The target is a GNAT family acetyltransferase from Bacillales, one of a group of enzymes that transfer acetyl groups from acetyl-CoA. The site spans helices, strands and loops, and mixes aromatic and aliphatic side chains with polar and charged ones.

Target sequence: MNIAFKRMSEKEFRVYFEDKVERYSHVLSENAHEASNEEPLSKARKQLNNLLPKGTETPSHHLFNIYQADELIGYVWIKVEKEKKSAFLYEIYIFEKYRGKGFGTRVMKHMEVWLEEEGILYFKLHVFGRNEGARKLYEELGFEIAGINMMKTIN

The binder is a 69-residue minibinder that meets this site mainly through two helices.

Starting sequence: NGFEFKDEEEFLDFVSDHLDVVESILKKEEKNGGKYSLEALSEVSFIIGMIWDATEEFLEQREKKKKKQ

The predicted pose of the binder on its target:
């Protein structure tokens, strides 16, 4: 196993931040259909700044570069609430050229080791119940369903 | 800094808007063969986490305003 998490320096965080802002702005523009007074890029930046007002020093938020044998392969962002012994996965992002090679599973297993060393008992994330593939992946990693959102198309 | 909402209506609009974004992501992934990419799932997790942080901030600010009265 060659996965390593390295905390982002301030410079590395700025690279991640601008990358996430751009990626999130595309999500907003493609998926938010209501009229808005605010441009998607500006909205994404504002919301990211609200989440991380002190950047890498924002309490409870941990941001790591992911390395495979000294090669940067992605990012992980997790919020840790030590008093509740819980953590919530905000983002795992594997660069496109490294996808489909099992890195997602290895990164998740490495994160569990890190969380265990930090004294965390509950590793949480959100997935909707209709996503059989994601649910199967996370169940194989030991996750249990905490809730299900259901939808019906009316025609 | 952090999330600030002028009133409950603005907060609820924020939540509703972002739940609509999540729904749109999920519908597009169903359309594309019914398999959800890690990227789409990660984006959903991010939005849910953001809603939770904003909710905590909103409730804290409401509590502080009640104490000032």
């Amino acid at each position: 196993m060659n996965i390593a998490f390295k905390r982002m320096s301030e410079k590395e965080f700025r690279v991640y931040f601008e990358d996430k802002v751009e990626r999130y702005s595309h999500v907003l523009s493609e998926n938010a259909h209501e009229a808005s007074n605010e441009e998607p890029l500006s909205k994404a930046r504002k919301q990211l700044n609200n989440l991380l007002p002190k950047g890498t020093e924002t309490p409870s938020h941990h941001l790591f570069n992911i390395y495979q044998a000294d090669e940067l392969i992605g990012y992980v962002w997790i919020k840790v609430e030590k008093e509740k012994k819980s953590a919530f996965l905000y983002e795992i992002y594997i660069f496109e050229k490294y996808r489909g090679k099992g890195f997602g599973t290895r990164v998740m297993k490495h994160m569990e080791v890190w969380l265990e060393e930090e004294g965390i008992l509950y590793f949480k994330l959100h997935v909707f119940g209709r996503n059989e593939g994601a649910r199967k992946l996370y169940e194989e990693l030991g996750f249990e369903i905490a809730g299900i959102n259901m939808m019906k198309t009316i025609n | 800094n952090g999330f600030e909402f002028k009133d409950e209506e603005e907060f609820l609009d924020f939540v509703s808007d972002h739940l609509d974004v999540v729904e749109s992501i999920l519908k597009k992934e169903e359309k594309n063969g019914g398999k959800y990419s890690l990227e789409a799932l990660s984006e959903v997790s991010f939005i849910i986490g953001m809603i939770w942080d904003a909710t905590e901030e909103f409730l804290e600010q409401r509590e502080k305003k009640k104490k000032k009265q």

Every complex described here is modeled, so the contacts and binding outcomes are predictions rather than measurements. All substitutions are in the binder.

## Step 1: E23R and Y36F

With E23R and Y36F, predicted binding is essentially unchanged. Binder position 23, in helix 1, hardly engages the target as either Glu or Arg. In the binder's loop, Phe36 keeps the tyrosine's contact with target Asn131 and adds Gly133 and Ala134, without evident benefit. The starting design remains the best design so far.

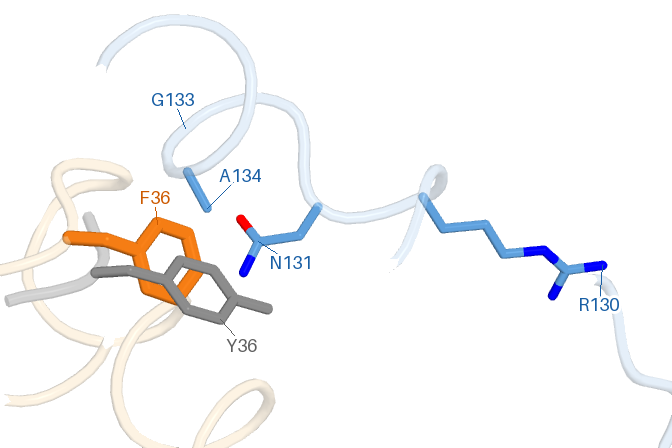
Y36F beside target Asn131, Gly133 and Ala134, with the old side chain gray, the new one orange and target residues blue. These views use one predicted model apiece and draw its polar contacts as dashes; the discussion ignores those that don't recur across predictions.

## Step 2: V21M and F46H

V21M with F46H greatly reduces predicted binding, and no reliable complex emerges. Binder Val21 had rested on target Asn31 and Ala32, while Phe46, in helix 2, sat among target Lys20, Tyr24, Leu48, Leu51, Trp77 and Tyr90. A smaller, polar histidine probably suits that largely hydrophobic pocket poorly, though V21M may contribute.

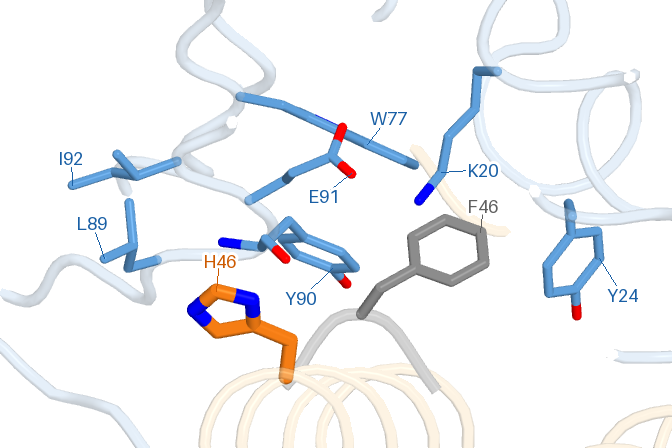
F46H among target Lys20, Tyr24, Trp77 and Tyr90.

## Step 3: N1Q and I48L

Predicted binding is improved by N1Q and I48L. Binder Gln1 lies against target Pro53, which Asn1 only grazed, and Leu48 touches target His126 as isoleucine did. Elsewhere, binder His18 loses its hydrogen bond to target Tyr24, and Glu30 its salt bridge to target Arg130. The contacts do not clearly explain the gain. Both substitutions are carried forward.

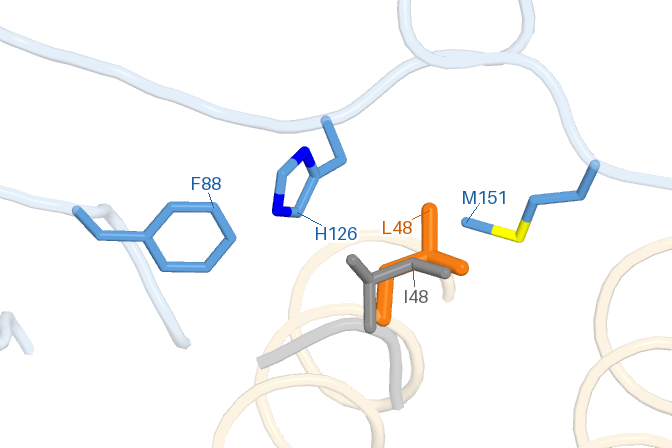
I48L near target Phe88, His126 and Met151.

## Step 4: D17H and K28H

D17H and K28H leave predicted binding sharply reduced, with the binder's placement uncertain. In helix 1, Asp17 had been close to the like-charged target Glu34, while Lys28 hydrogen-bonded to target Asn31 and the Glu30 backbone. Histidine may lack the reach for those bonds, outweighing any relief from repulsion.

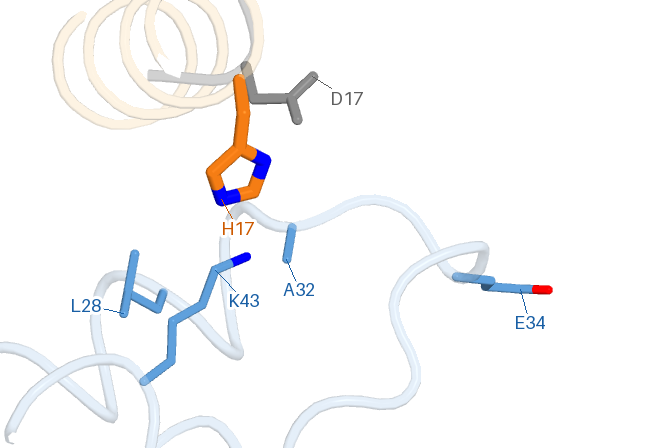
D17H near target Leu28, Glu34 and Lys43.

## Step 5: K28H and D53Y

Pairing K28H with D53Y reduces predicted binding, again without a dependable model. Binder Asp53 had formed a salt bridge with target Lys79 and a hydrogen bond with Tyr90. Tyrosine removes the charge and adds bulk, a plausible cost that cannot be separated from losing binder Lys28.

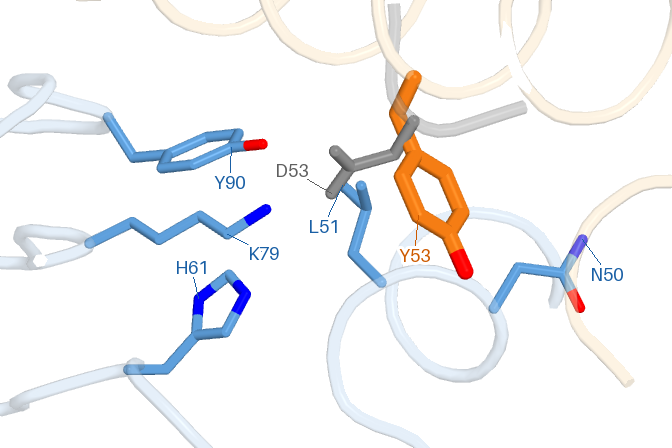
D53Y beside target Leu51, Lys79 and Tyr90.

## Step 6: E43D and M50W

After E43D and M50W, predicted binding is greatly reduced and the new contacts are uncertain. Binder Glu43 had salt bridges to target Lys20 and Arg23, and Met50 lay against target Gln47 and Leu51. Aspartate keeps the charge with less reach, while rigid tryptophan may crowd a space that flexible methionine fits.

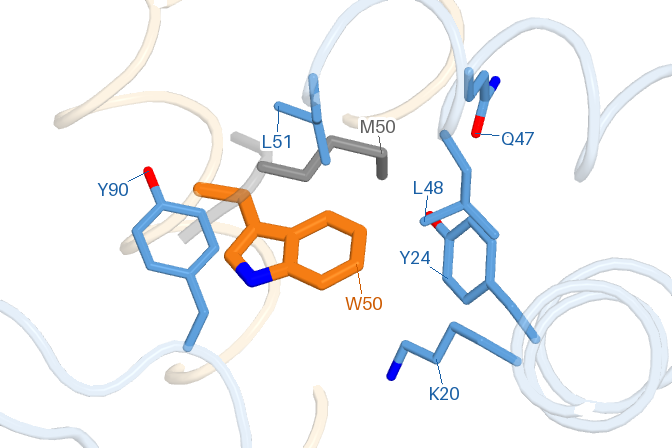
M50W among target Tyr24, Gln47 and Leu51.

## Step 7: F3Y and D20H

F3Y plus D20H strongly reduces predicted binding. Binder Phe3 had covered target Asn50 and Leu51, and Asp20 touched target His33. The added hydroxyl or imidazole might fit poorly, but with no trustworthy complex the cause stays open.

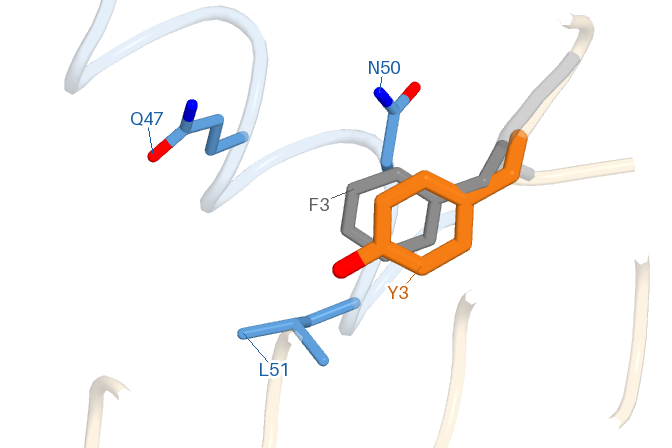
F3Y, laid onto the earlier design's pose, near target Gln47, Asn50 and Leu51.

## Step 8: D20M and Y36H

Predicted binding is reduced with D20M and Y36H. Binder Met20 still touches target His33, and His36 keeps the contacts with target Asn131 and Gly133 while adding a hydrogen bond to Asn131. These contacts do not account for the loss: an extra hydrogen bond is no guarantee of progress.

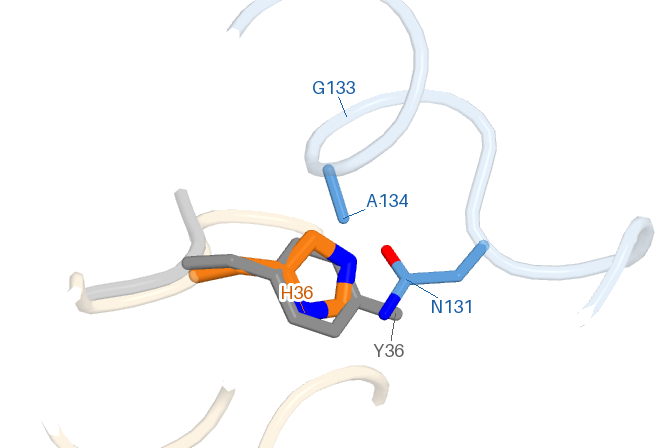
Y36H beside target Asn131, Gly133 and Ala134.

## Step 9: E39W and M50R

E39W and M50R bring a large reduction in predicted binding, and the binder cannot be placed reliably. Tryptophan cannot keep the salt bridge from binder Glu39 to target Arg99. Arginine puts a charge where binder Met50 met target Gln47 and Leu51. Either mismatch could be responsible.

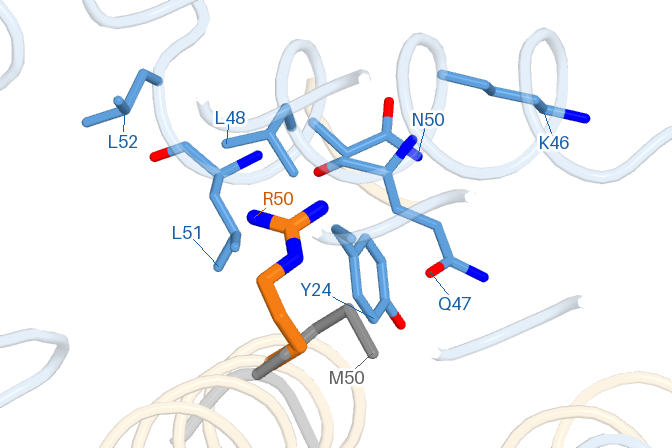
M50R, laid onto the earlier design's pose, near target Tyr24, Gln47 and Leu51.

## Step 10: L41D and I47W

With L41D and I47W, predicted binding is much reduced and no convincing arrangement is found. Binder Leu41 had nestled against target Ala134, Leu137 and Tyr138, and Ile47 against target Tyr24. Burying a carboxylate among nonpolar groups is usually costly, and tryptophan may be too large for position 47.

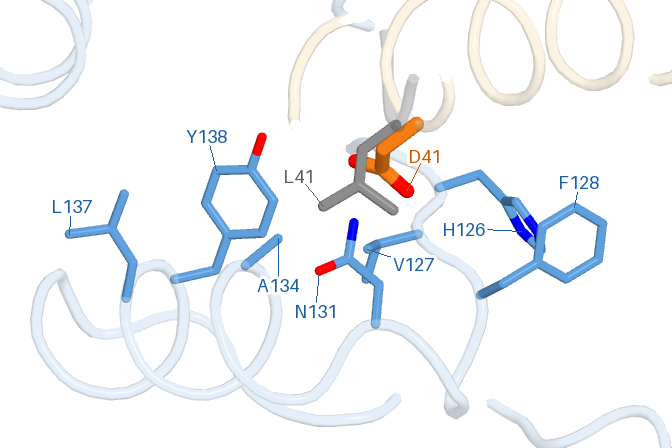
L41D near target Ala134, Leu137 and Tyr138.

## Step 11: H18R and D20S

H18R and D20S reduce predicted binding. Binder Arg18 touches target Gln47 but loses histidine's hydrogen bond to it, and brings positive charge near target Lys43. Binder Ser20 only brushes target His33. Repulsion and lost packing may outweigh the restored salt bridge from binder Glu30 to target Arg130.

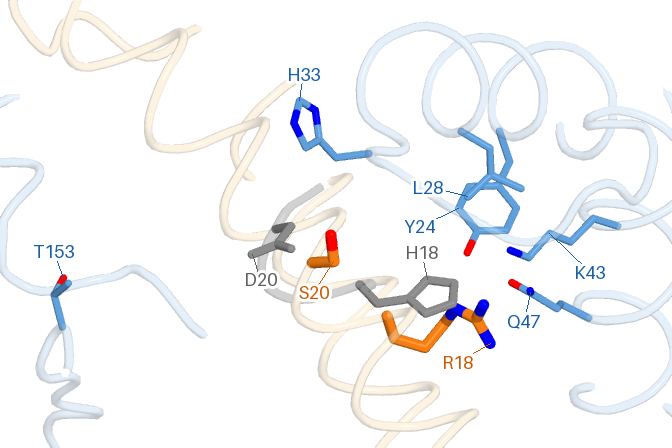
H18R and D20S with target His33, Lys43 and Gln47.

## Step 12: H18M and E43N

Predicted binding is greatly improved by H18M and E43N. Binder Met18 lies against target Gln47 in place of the hydrogen bond, and neighboring Asp17 gains a salt bridge to target Lys43. Binder Asn43 gives up the salt bridges to target Lys20 and Arg23, but also ends the like-charge encounter with target Glu91.

Neutral side chains may suit both positions, although neither substitution is tested alone. Both join N1Q and I48L in the best design so far.

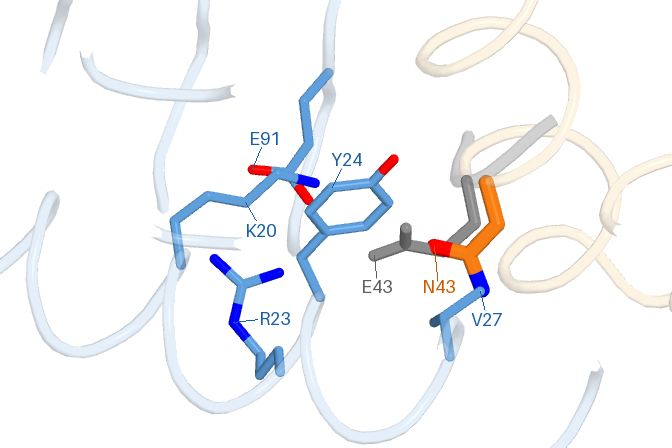
E43N among target Lys20, Arg23, Val27 and Glu91.

## Step 13: S24G and L26G

S24G with L26G leaves predicted binding reduced. The binder loses Ser24's hydrogen bond to target Asn31 and Leu26's contact with target Phe128, and new contacts with target His33 apparently do not compensate. Glycines may also loosen helix 1.

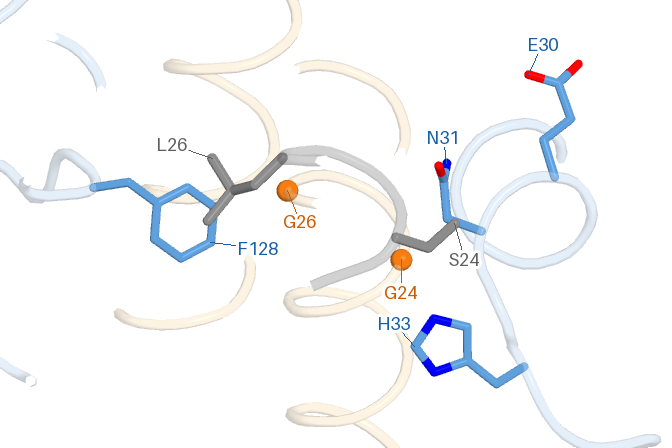
S24G and L26G with target Asn31, His33 and Phe128.

## Step 14: K28R and E39K

K28R and E39K sharply reduce predicted binding. Binder Arg28 keeps lysine's charge but loses its hydrogen bond to the target Glu30 backbone. Reversing the charge at binder position 39 removes the salt bridge to target Arg99. Both losses plausibly matter.

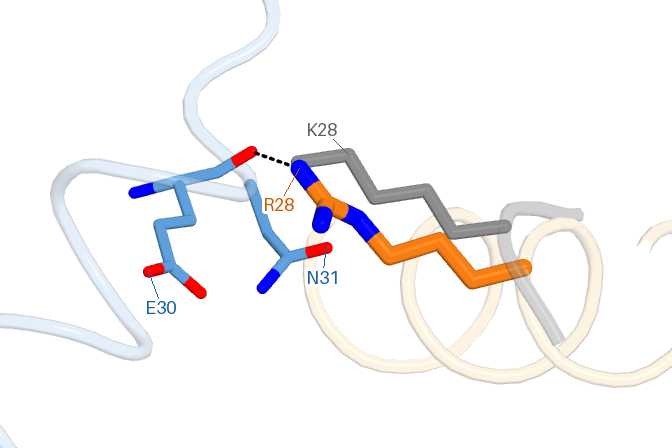
K28R beside target Glu30 and Asn31.

## Step 15: F14E and F46Q

Predicted binding is greatly reduced after F14E and F46Q. Binder Glu14 gains a hydrogen bond to target Gln47, and Gln46 gains one to target Lys20. However, Gln46 loses the ring's contacts with target Tyr24, Leu48 and Leu51, while retaining Trp77 and Tyr90. Together with step 2, this suggests the pocket prefers hydrophobic filling to polar bonds.

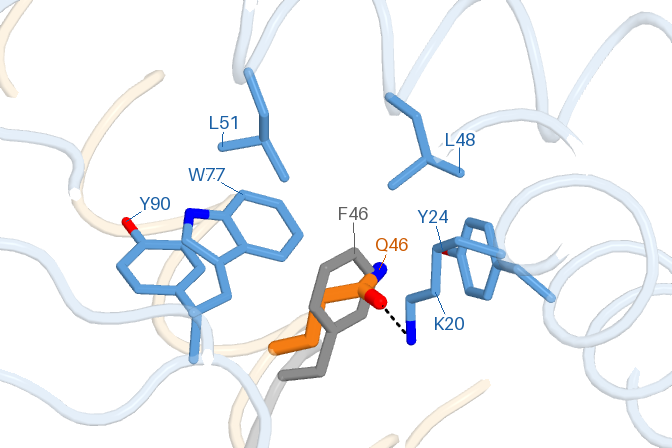
F46Q among target Lys20, Tyr24, Leu48, Leu51, Trp77 and Tyr90.

## Step 16: L41F and M50E

L41F and M50E reduce predicted binding. Binder Phe41 leaves leucine's partners, target Ala134 and Tyr138, for Phe128, Arg130 and Asn131. Binder Glu50 keeps methionine's contacts and hydrogen-bonds to target Tyr24, but may pay for placing a charge against target Leu51.

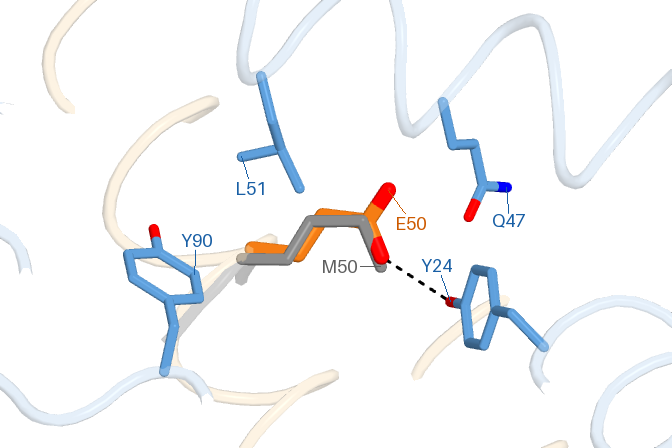
M50E beside target Tyr24, Gln47 and Leu51.

## Step 17: K35Q and L41F

With K35Q and L41F, predicted binding is again reduced. Binder position 35 makes little contact before or after. Phe41 now meets target Leu125, His126 and Val127, while binder Val22 loses target Phe128. The ring's different placements in these two steps suggest it is too bulky for leucine's spot.

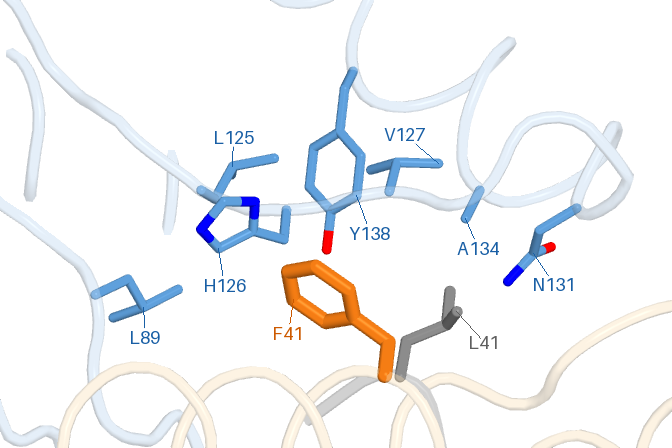
L41F near target Leu125, His126, Val127 and Ala134.

## Step 18: L41A and S45N

L41A together with S45N improves predicted binding. Binder Ala41 gives up leucine's packing and only skims the target. Asn45 keeps serine's hydrogen bond to the target Leu89 backbone and adds one to the His126 backbone. Nearby, binder Tyr36, Ser37 and Leu38 gain contacts with target Arg130, Asn131 and Ala134, respectively. Alanine may let this segment settle while the longer amide reaches further. Both substitutions are kept.

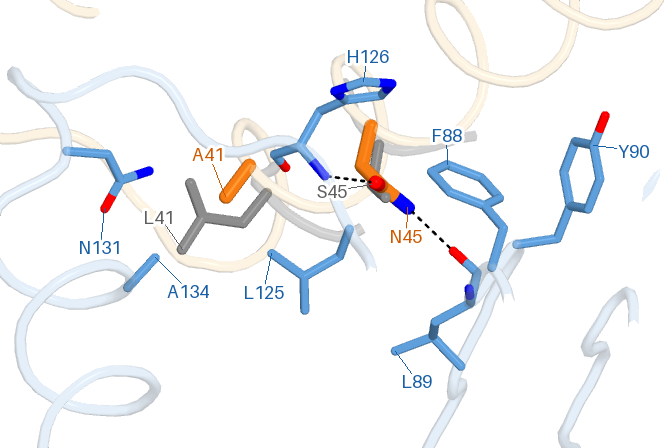
S45N and L41A with target Leu89, His126, Asn131 and Ala134.

## The resulting design

The best design overall carries N1Q, H18M, L41A, E43N, S45N and I48L. Its predicted binding is greatly improved over the start, and its interface is modeled with confidence.

Final sequence: QGFEFKDEEEFLDFVSDMLDVVESILKKEEKNGGKYSLEAASNVNFILGMIWDATEEFLEQREKKKKKQ

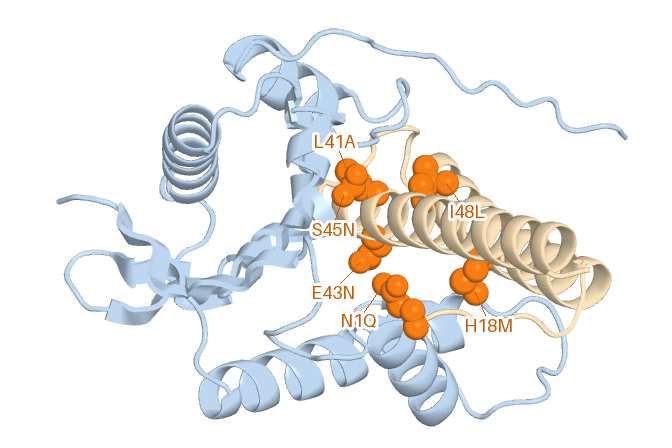
The final complex, with the target pale blue, the binder pale orange and side chains that differ from the start as orange spheres.

Because substitutions came in pairs, preferences at single positions are inferences. On binder helix 2, the predictions favor a hydrophobic center: Phe46 in the pocket around target Tyr24, Trp77 and Tyr90, supported by medium-sized, nonpolar Ile47, Leu48 and Met50. Around it, they favor a small residue at 41, neutral amides at 43 and 45, and acidic residues at 39 and 53, the latter pairing with target Lys79.

On binder helix 1, they favor uncharged Met18 against target Gln47, Asp17 near target Lys43, Asp20 at target His33 and Leu26 on target Phe128. Binder Ser24 and Lys28 supply hydrogen bonds to target Asn31 and Glu30. The binder changes to avoid, on these predictions, are polar replacements at 46, charge or large rings at 41 and 50, positive charge at 18 or 39, replacing Lys28, and glycines at 24 and 26.